# A nanobody against a putative DNA-binding regulator from Enterobacteriaceae

A threonine near the end of a helix, just before a pair of glycines, marked the site on this target, a putative DNA-binding transcriptional regulator from Enterobacteriaceae. The binder was a 119-residue nanobody, numbered here sequentially rather than by an antibody scheme. Nothing was tested at the bench: all structures and effects on binding were computed.

Target sequence: MAYMSIFTIDSTMNVASLTSYQTIKPMLSRYLYRQNTHPGENEGLALFIIKRTNLSRTHVFRVLADLKTGGYITMKRGKLVSIDRPLPEAY

Starting nanobody: QVQLQESGGGLVQAGGSLRLSCAASGITSDLYVPAWYRQTPGKQRERIAIILSHGGTDYVDSVKGRFTISRDDAKNTMYLQMNSLIPEDTAVYYCNLRYTTDDEISDFWGRGTQVTVSS

Predicted structure:
């Protein structure tokens, strides 16, 4: 009866908005590791995240723009160059 | 053009509290990242608190647990609640809005407000 409705709403409504940063955060280190082990890979950071997390492009760009503006990461031409400060715990 | 004005500084005894305010005008974009900095004479400005767009905050270790950054978007104002103040917190406090495009960073700064913590 009502159990399915409540559980379904909680599990689907806000996953991307509430937990998206916790999904994106480890992808930054994974991206840098992949660049070291697969030289010549030309994939941009945003696409790398989108393909592997099913997050929207708009949301990924917004998080990355904030991290860049806050001085946590350096990006050039869509690629992650470095992580410059410890990433914030919450977003 | 963006203009920032800090207020709420002053003299306070150690252990006391202050709330700093930063009123913003001339904002034309939603892409600014608000932060608070402080500076003592002869030293570089230090970023002490920042708010990211989804409300996430980050602090330097020396103020973590004592200071809280917040904002009121209806008033275009951000705040720094400063509790358990110690003499080492004595500084000029600046609010900052930063905007980043492709390869450029634009910073907007207030004039600063003095905070003095006496022992």
């Amino acid at each position: 009866m009502a159990y399915m409705s409540i559980f379904t709403i909680d599990s689907t409504m806000n996953v991307a908005s509430l937990t998206s940063y916790q999904t994106i955060k480890p992808m930054l280190s994974r991206y840098l590791y992949r660049q070291n082990t697969h030289p010549g890979e030309n994939e941009g950071l945003a696409l790398f995240i989108i393909k592997r997390t099913n997050l929207s492009r708009t949301h990924v760009f917004r998080v990355l723009a904030d991290l860049k503006t806050g001085g946590y990461i350096t990006m050039k031409r869509g690629k992650l160059v470095s992580i410059d400060r410890p990433l914030p715990e919450a977003y | 053009q963006v203009q920032l004005q800090e207020s709420g500084g002053g003299l306070v005894q150690a252990g006391g509290s202050l709330r700093l305010s930063c009123a913003a005008s001339g904002i034309t974009s939603d892409l600014y990242v608000p932060a608070w900095y402080r500076q003592t004479p002869g030293k570089q400005r230090e970023r002490i608190a920042i708010i990211l767009s989804h409300g996430g905050t980050d602090y330097v270790d020396s103020v973590k647990g004592r200071f809280t950054i917040s904002r009121d978007d209806a008033k275009n104002t951000m705040y720094l609640q400063m509790n358990s103040l110690i003499p080492e917190d004595t500084a000029v406090y600046y609010c900052n809005l930063r905007y980043t495009t492709d390869d450029e960073i634009s910073d907007f700064w207030g004039r600063g407000t003095q905070v003095t913590v006496s022992s």

That threonine, the target's Thr69, lay against the binder's Val33, Arg98 and Thr100. The nanobody's CDR2 loop met the target's Arg62 and Asp66 on the same helix, along with the loop residues Tyr72, Pro88 and Tyr91. Each step made one or two replacements in the parent sequence, meaning the best design up to that point, and was judged against it.

## CDR1 and CDR2 along the helix

Step 1 was Val33→Pro in CDR1, where the valine rested on the target's Thr69. The variant was predicted to bind more weakly and was dropped. It could not be placed reliably on the target. Proline restricts the backbone, and placing one directly before the binder's Pro34 may have strained the loop.

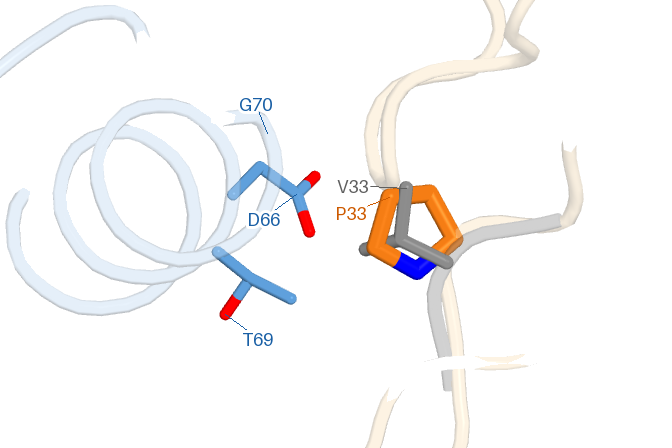
Val33→Pro, overlaid on the parent's pose near the target's Asp66, Thr69 and Gly70, with the old side chain in gray, the new one in orange and target residues in blue. Each close-up shows one of several predicted models, with close polar atoms joined by dashes; some don't hold up in repeat predictions, and the text doesn't count them.

Step 2, Ser53→His, altered a CDR2 residue that hydrogen-bonded to the target's Asp66 through both backbone and side chain. Predicted binding was essentially unchanged, so serine stayed. Histidine kept the backbone bond and leaned on Asp66 with its ring, which perhaps made up for the missing hydroxyl bond.

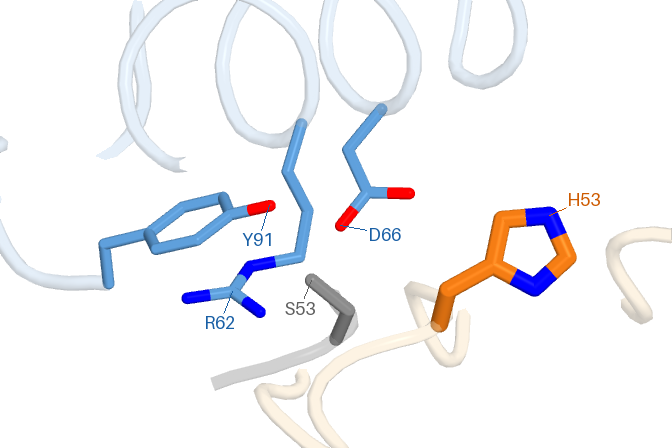
Ser53→His with the target's Arg62, Asp66 and Tyr91.

In step 3, Pro34→Met replaced a CDR1 residue that had no lasting contact with the target. This gave a better predicted binder, which became the parent sequence. Methionine did not engage the target either, but the binder's Ile50 took over from Leu52 in lying against the target's Tyr72. The benefit was probably indirect, since this position normally faces a nanobody's core and could help set the neighboring loops.

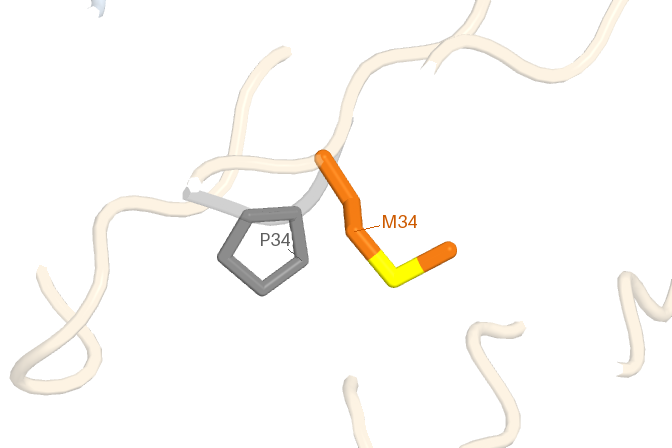
Pro34→Met, with no target residue near enough to be drawn.

## CDR3 and the Tyr72 side of the site

Step 4 made Ile105→Leu in CDR3, at a position then without a consistent partner on the target. It made no real difference to predicted binding, and isoleucine was retained. The leucine only grazed the target's Thr69, apparently too little to matter.

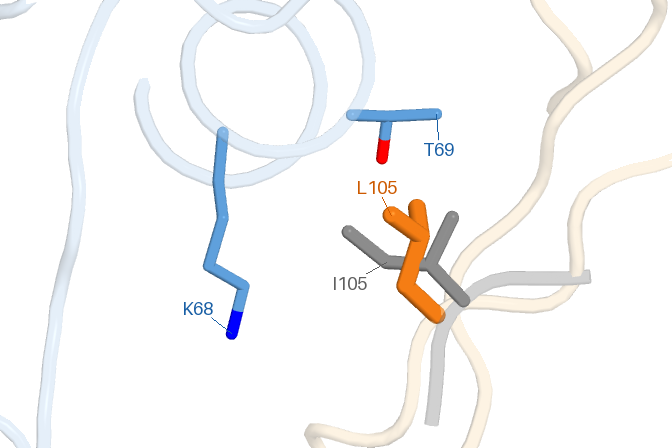
Ile105→Leu near the target's Lys68 and Thr69.

Step 5 combined Asp58→Glu in CDR2 with Arg98→His in CDR3. The aspartate had hydrogen-bonded to the target's Tyr72, while the arginine lay on Thr69 and bonded to its backbone. The pair was predicted to bind far more weakly and was discarded. No dependable pose emerged. Lengthening the acid or shortening the base could each have broken a hydrogen bond, and this step could not separate them.

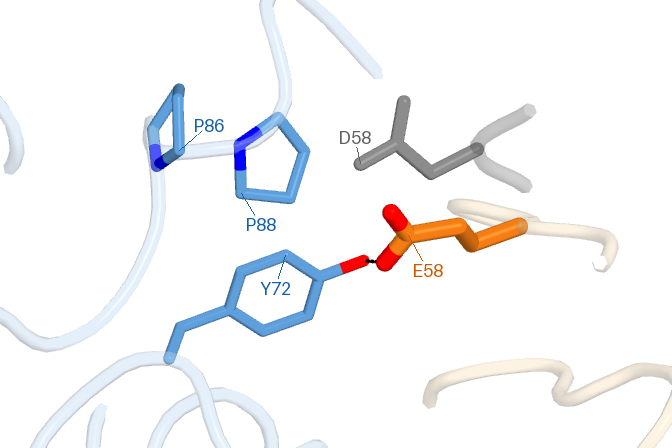
Asp58→Glu with the target's Tyr72, Pro86 and Pro88.

Step 6 paired Asp58→Thr with Asp103→Phe, the latter in CDR3, where the aspartate just brushed the target's Lys68. Again the result was a much poorer predicted binder. Its placement was uncertain. Threonine may have been a poor substitute for the carboxylate facing the target's Tyr72, though the new phenylalanine could also have contributed.

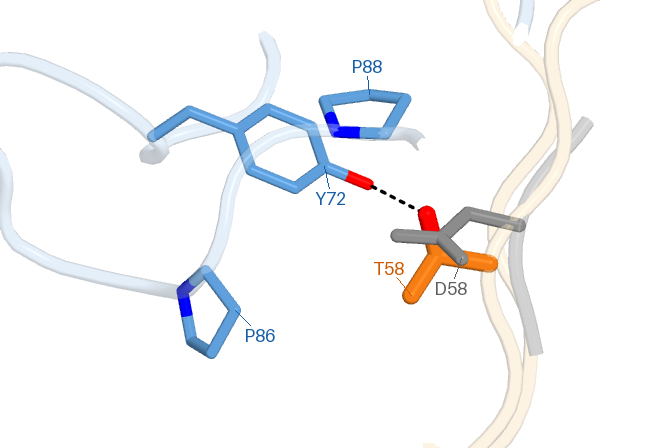
Asp58→Thr with the target's Tyr72, Pro86 and Pro88.

Asp58→Leu stood alone in step 7, removing the acceptor for the target's Tyr72 hydroxyl. The variant was predicted to bind much more weakly, and Asp58 remained. The complex had no trustworthy arrangement. Leucine resembles aspartate in shape but cannot hydrogen-bond through its side chain. Together with the glutamate and threonine variants, this suggested a need for a short carboxylate here.

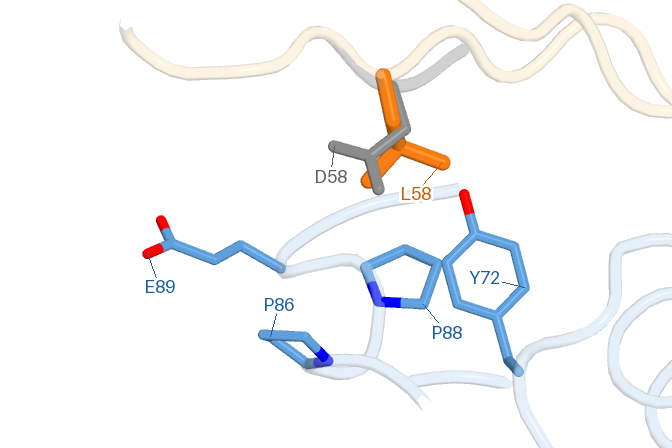
Asp58→Leu among the target's Tyr72, Pro86, Pro88 and Glu89.

Step 8 introduced Ser106→His and Asp107→Ser late in CDR3, where neither residue held on to the target. The new sequence was predicted to bind more tightly, and both replacements were carried forward. The new side chains also stayed off the target, so contacts did not explain the gain. A change in loop shape or the loss of a negative charge was possible, but neither replacement could be credited alone.

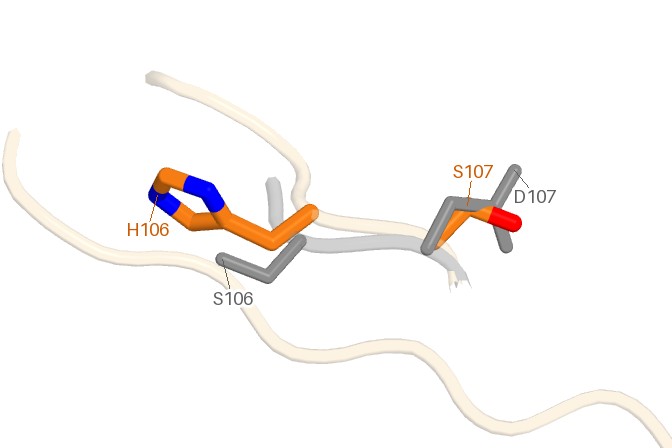
Ser106→His and Asp107→Ser, with no target residue within drawing distance.

Step 9 was Ile50→Leu, in a CDR2 position that sat against the target's Gly70 and Tyr72. The variant was about as good a predicted binder as its parent and was not adopted. Leucine covered the same residues, although the binder's His54 lost a backbone hydrogen bond to the target's Asp66. Either branched hydrophobic side chain seemed to suit this surface.

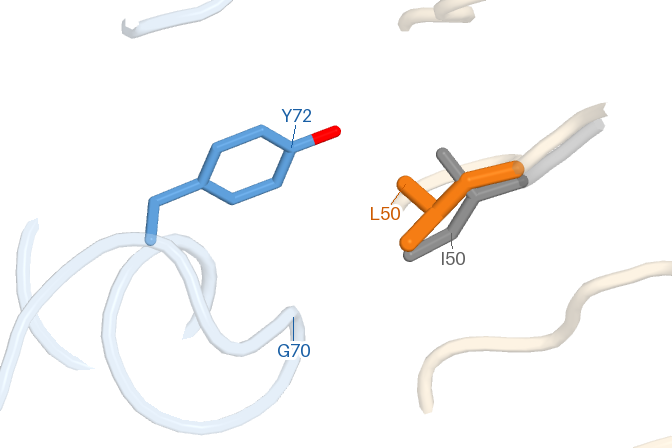
Ile50→Leu against the target's Gly70 and Tyr72.

## The helix face from Arg62 to Thr69

In step 10, Arg98→Phe removed the CDR3 side chain that hydrogen-bonded to the backbone of the target's Thr69. A far poorer predicted binder resulted, and it was set aside. Its position on the target could not be resolved. A rigid ring, like the histidine of step 5, may have crowded the end of the helix without reproducing arginine's bond.

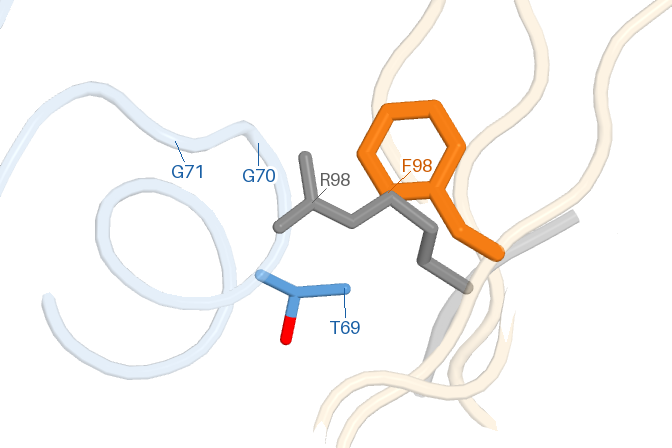
Arg98→Phe near the target's Thr69, Gly70 and Gly71.

Step 11 made His54→Arg in CDR2. The histidine lay against the target's Arg62 and Tyr91 and formed hydrogen bonds with Asp66 and Tyr91. Predicted binding hardly moved, and histidine was kept. Arginine preserved the packing, but lost the bonds and brought a positive charge close to Arg62. Those bonds therefore seemed dispensable.

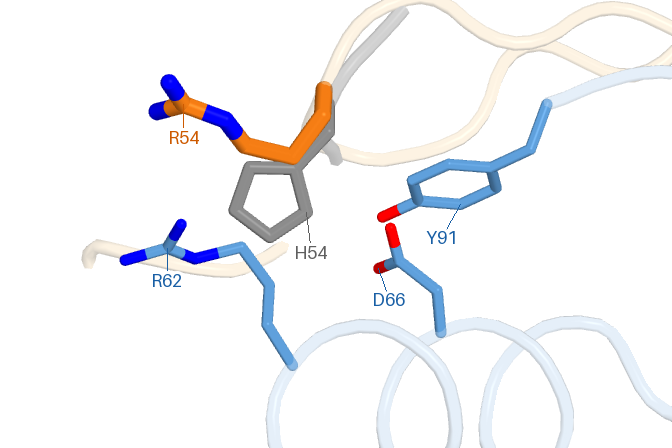
His54→Arg with the target's Arg62, Asp66 and Tyr91.

Step 12 joined Val33→Leu with Tyr99→Ser in CDR3. The valine rested on the target's Thr69, which the tyrosine only skimmed. The variant was predicted to bind about as tightly as the parent sequence, which stood. Leu33 reached the target's Asp66 as well as Thr69, Ser99 remained marginal, and the binder's His54 gained a bond to the backbone of Tyr91. However, the binder's Ile50 came away from Gly70 and Tyr72, and Leu52 from Asp66, so gains and losses may have cancelled.

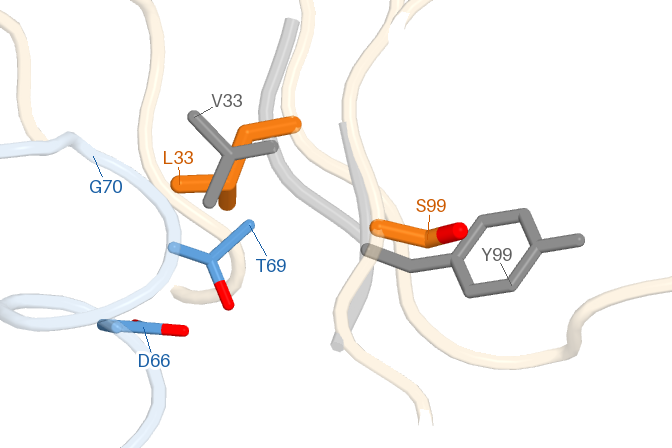
Val33→Leu and Tyr99→Ser, shown with the target's Asp66, Thr69 and Gly70.

Step 13 combined Leu52→Phe in CDR2 with Arg98→Gly. The leucine touched the target's Asp66 and Tyr91, and the arginine bonded to the Thr69 backbone. This design was a better predicted binder and became the parent sequence.

The nanobody shifted on the target. Phe52 contacted Tyr72 as well as Asp66 and Tyr91, while Gly98 made only glancing contact with Thr69. The framework's Tyr37 now hydrogen-bonded to the backbone of the target's Thr69 and Gly71, and Val33 reached Asp66. In exchange, the binder's Arg47 stopped packing on the target's Arg85, Ile50 left Tyr72, and His54 lost its backbone bond to Asp66.

An aromatic ring plausibly suited the target's tyrosines. Glycine, unlike the rings tried at position 98, may have made room for Tyr37 to take over arginine's role. The two replacements were never separated, so the gain belonged to the pair.

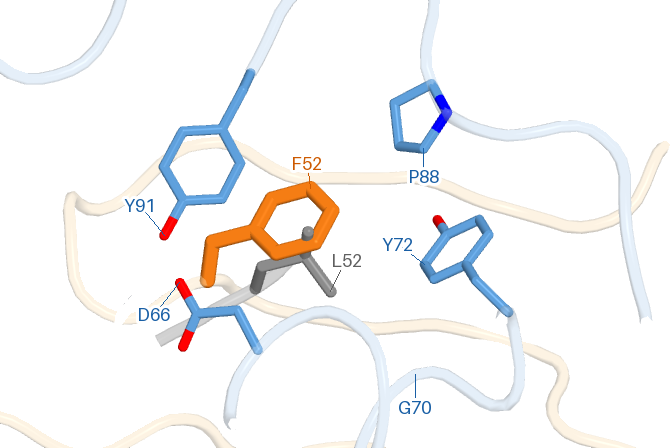
Leu52→Phe with the target's Asp66, Gly70, Tyr72, Pro88 and Tyr91.

Step 14 brought together Val33→Tyr and His54→Lys. The valine now lay on the target's Asp66 and Thr69, and the histidine on Tyr91. The variant was predicted to bind far more weakly and went no further. No convincing complex was obtained. Tyrosine may have been too large against the helix. Lysine near the target's Arg62 could also have hurt, although arginine had been tolerated at position 54 in the earlier pose.

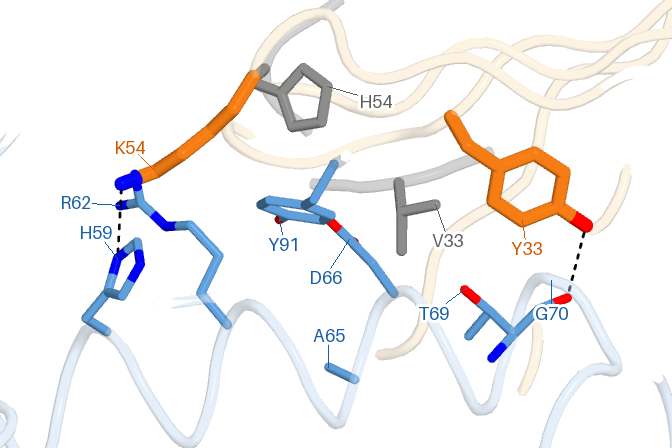
His54→Lys and Val33→Tyr with the target's His59, Arg62, Ala65, Asp66, Thr69, Gly70 and Tyr91.

Step 15 returned to Val33→Pro, with the valine still against the target's Asp66 and Thr69. This time the variant was predicted to bind more tightly, and it became the parent sequence. Proline kept both contacts, the binder's Ile50 settled onto Thr69, and the Gly98 backbone hydrogen-bonded to that same threonine. Since step 1, the adjacent proline had become methionine and the pose had shifted. Either change might have let a compact, rigid residue fit where it had not before.

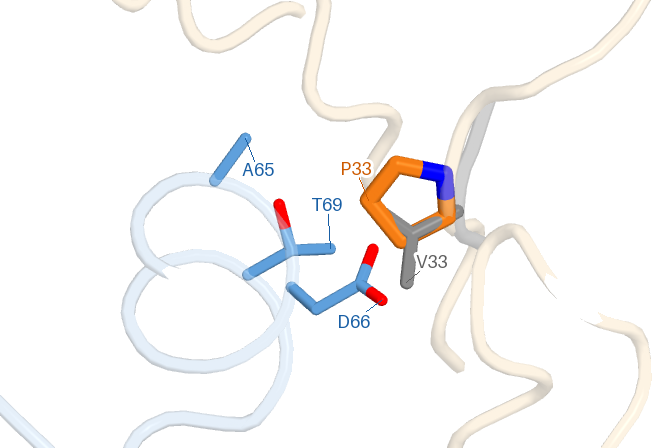
Val33→Pro against the target's Ala65, Asp66 and Thr69.

## The flanks of the helix

Step 16 made Leu31→Gly in CDR1 and Thr101→Glu in CDR3. The leucine leaned on the target's Arg62, whereas the threonine had no regular partner. Predicted binding stayed level, and neither replacement was kept. Neither new residue held a target contact, but the backbone of the binder's Ile105 gained a hydrogen bond to the target's Lys68. The leucine's contact was probably minor, or else was offset by this bond.

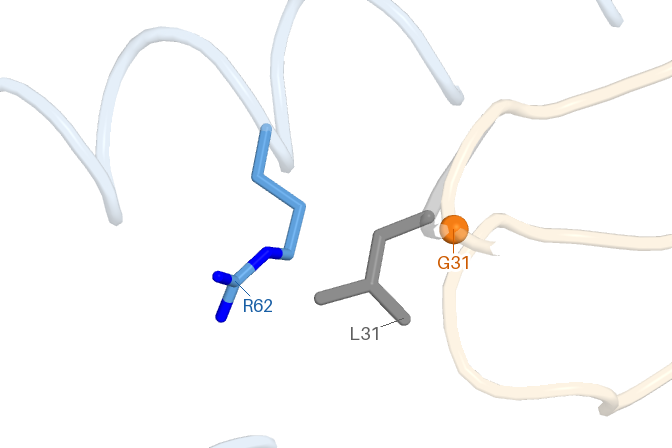
Leu31→Gly near the target's Arg62.

In step 17, Ile50→Pro replaced a side chain covering the target's Thr69 and Gly70. The outcome was a poorer predicted binder, so isoleucine stayed. Proline touched Gly70 and Tyr72 but no longer Thr69. The binder's Arg47 and Asp58 added packing on the target's Arg85 and Tyr72, respectively, and the Ile105 backbone bonded to Lys68. These additions evidently fell short, perhaps because proline, unlike leucine, disturbed the strand leading into the CDR2 turn.

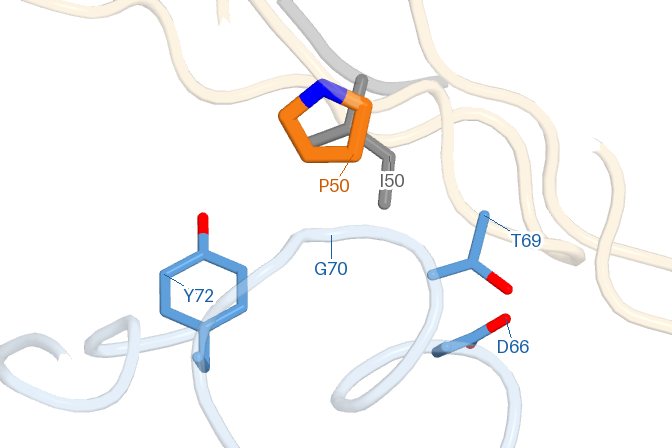
Ile50→Pro with the target's Asp66, Thr69, Gly70 and Tyr72.

Step 18 combined Leu97→Pro and Ile105→Tyr in CDR3. Leu97 was only just in contact with the target's Thr69, but Ile105 by now nestled among Phe61, Leu64, Ala65 and Met75. The variant was predicted to bind much more weakly and was rejected. Pro97 stayed marginal, while Tyr105 lay on Ala65 and Lys68 and hydrogen-bonded to Thr69, leaving most of the hydrophobic patch. The bonds from the binder's Arg47 to Tyr72 and from Gly98 to Thr69 also disappeared. Tyrosine may have fitted the patch badly, proline may have distorted the base of CDR3, or both.

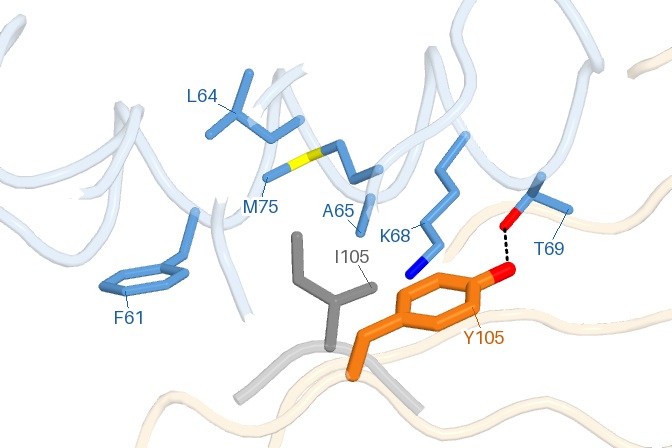
Ile105→Tyr with the target's Phe61, Leu64, Ala65, Lys68, Thr69 and Met75.

## The assembled interface

The best design came from step 15 and carried Val33→Pro, Pro34→Met, Leu52→Phe, Arg98→Gly, Ser106→His and Asp107→Ser. It was a far better predicted binder than the starting nanobody, and its interface was modelled with confidence.

Final sequence: QVQLQESGGGLVQAGGSLRLSCAASGITSDLYPMAWYRQTPGKQRERIAIIFSHGGTDYVDSVKGRFTISRDDAKNTMYLQMNSLIPEDTAVYYCNLGYTTDDEIHSFWGRGTQVTVSS

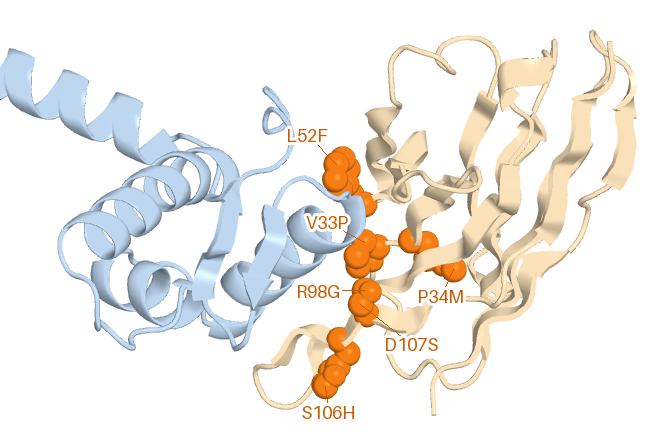
The whole final complex, with the target in pale blue, the binder in pale orange and side chains that differ from the start as orange spheres.

## What the target wants from a binder

The predictions favored a close fit around the target's Thr69 and the glycine turn after it. The binder's Pro33, Ala35 and Ile50 supplied compact nonpolar packing, while Tyr37 and Arg47 hydrogen-bonded to the exposed backbone. Glycine at position 98, gained together with Phe52, let the binder's own backbone approach Thr69.

Along the rest of the site, the modelled interface used a short carboxylate at binder position 58 for the target's Tyr72, an aromatic ring at 52 for Tyr72 and Tyr91, and backbone hydrogen bonding from 53 to Asp66. On the other flank, aliphatic Ile105 covered the patch formed by the target's Phe61, Leu64, Ala65 and Met75, and Asp103 made a salt bridge with Arg57, though neither was varied alone in that arrangement. Binder positions 53 and 54 tolerated some variation.

The predictions argued against replacing Asp58, putting a ring at 98 or placing proline at 50. Tyrosine at 33 or 105, lysine at 54 and proline at 97 were suspect, but appeared only in pairs. Proline at 33 was favored only once its surroundings had changed, and positions 34, 106 and 107 showed that replacements away from the target could also improve predicted binding.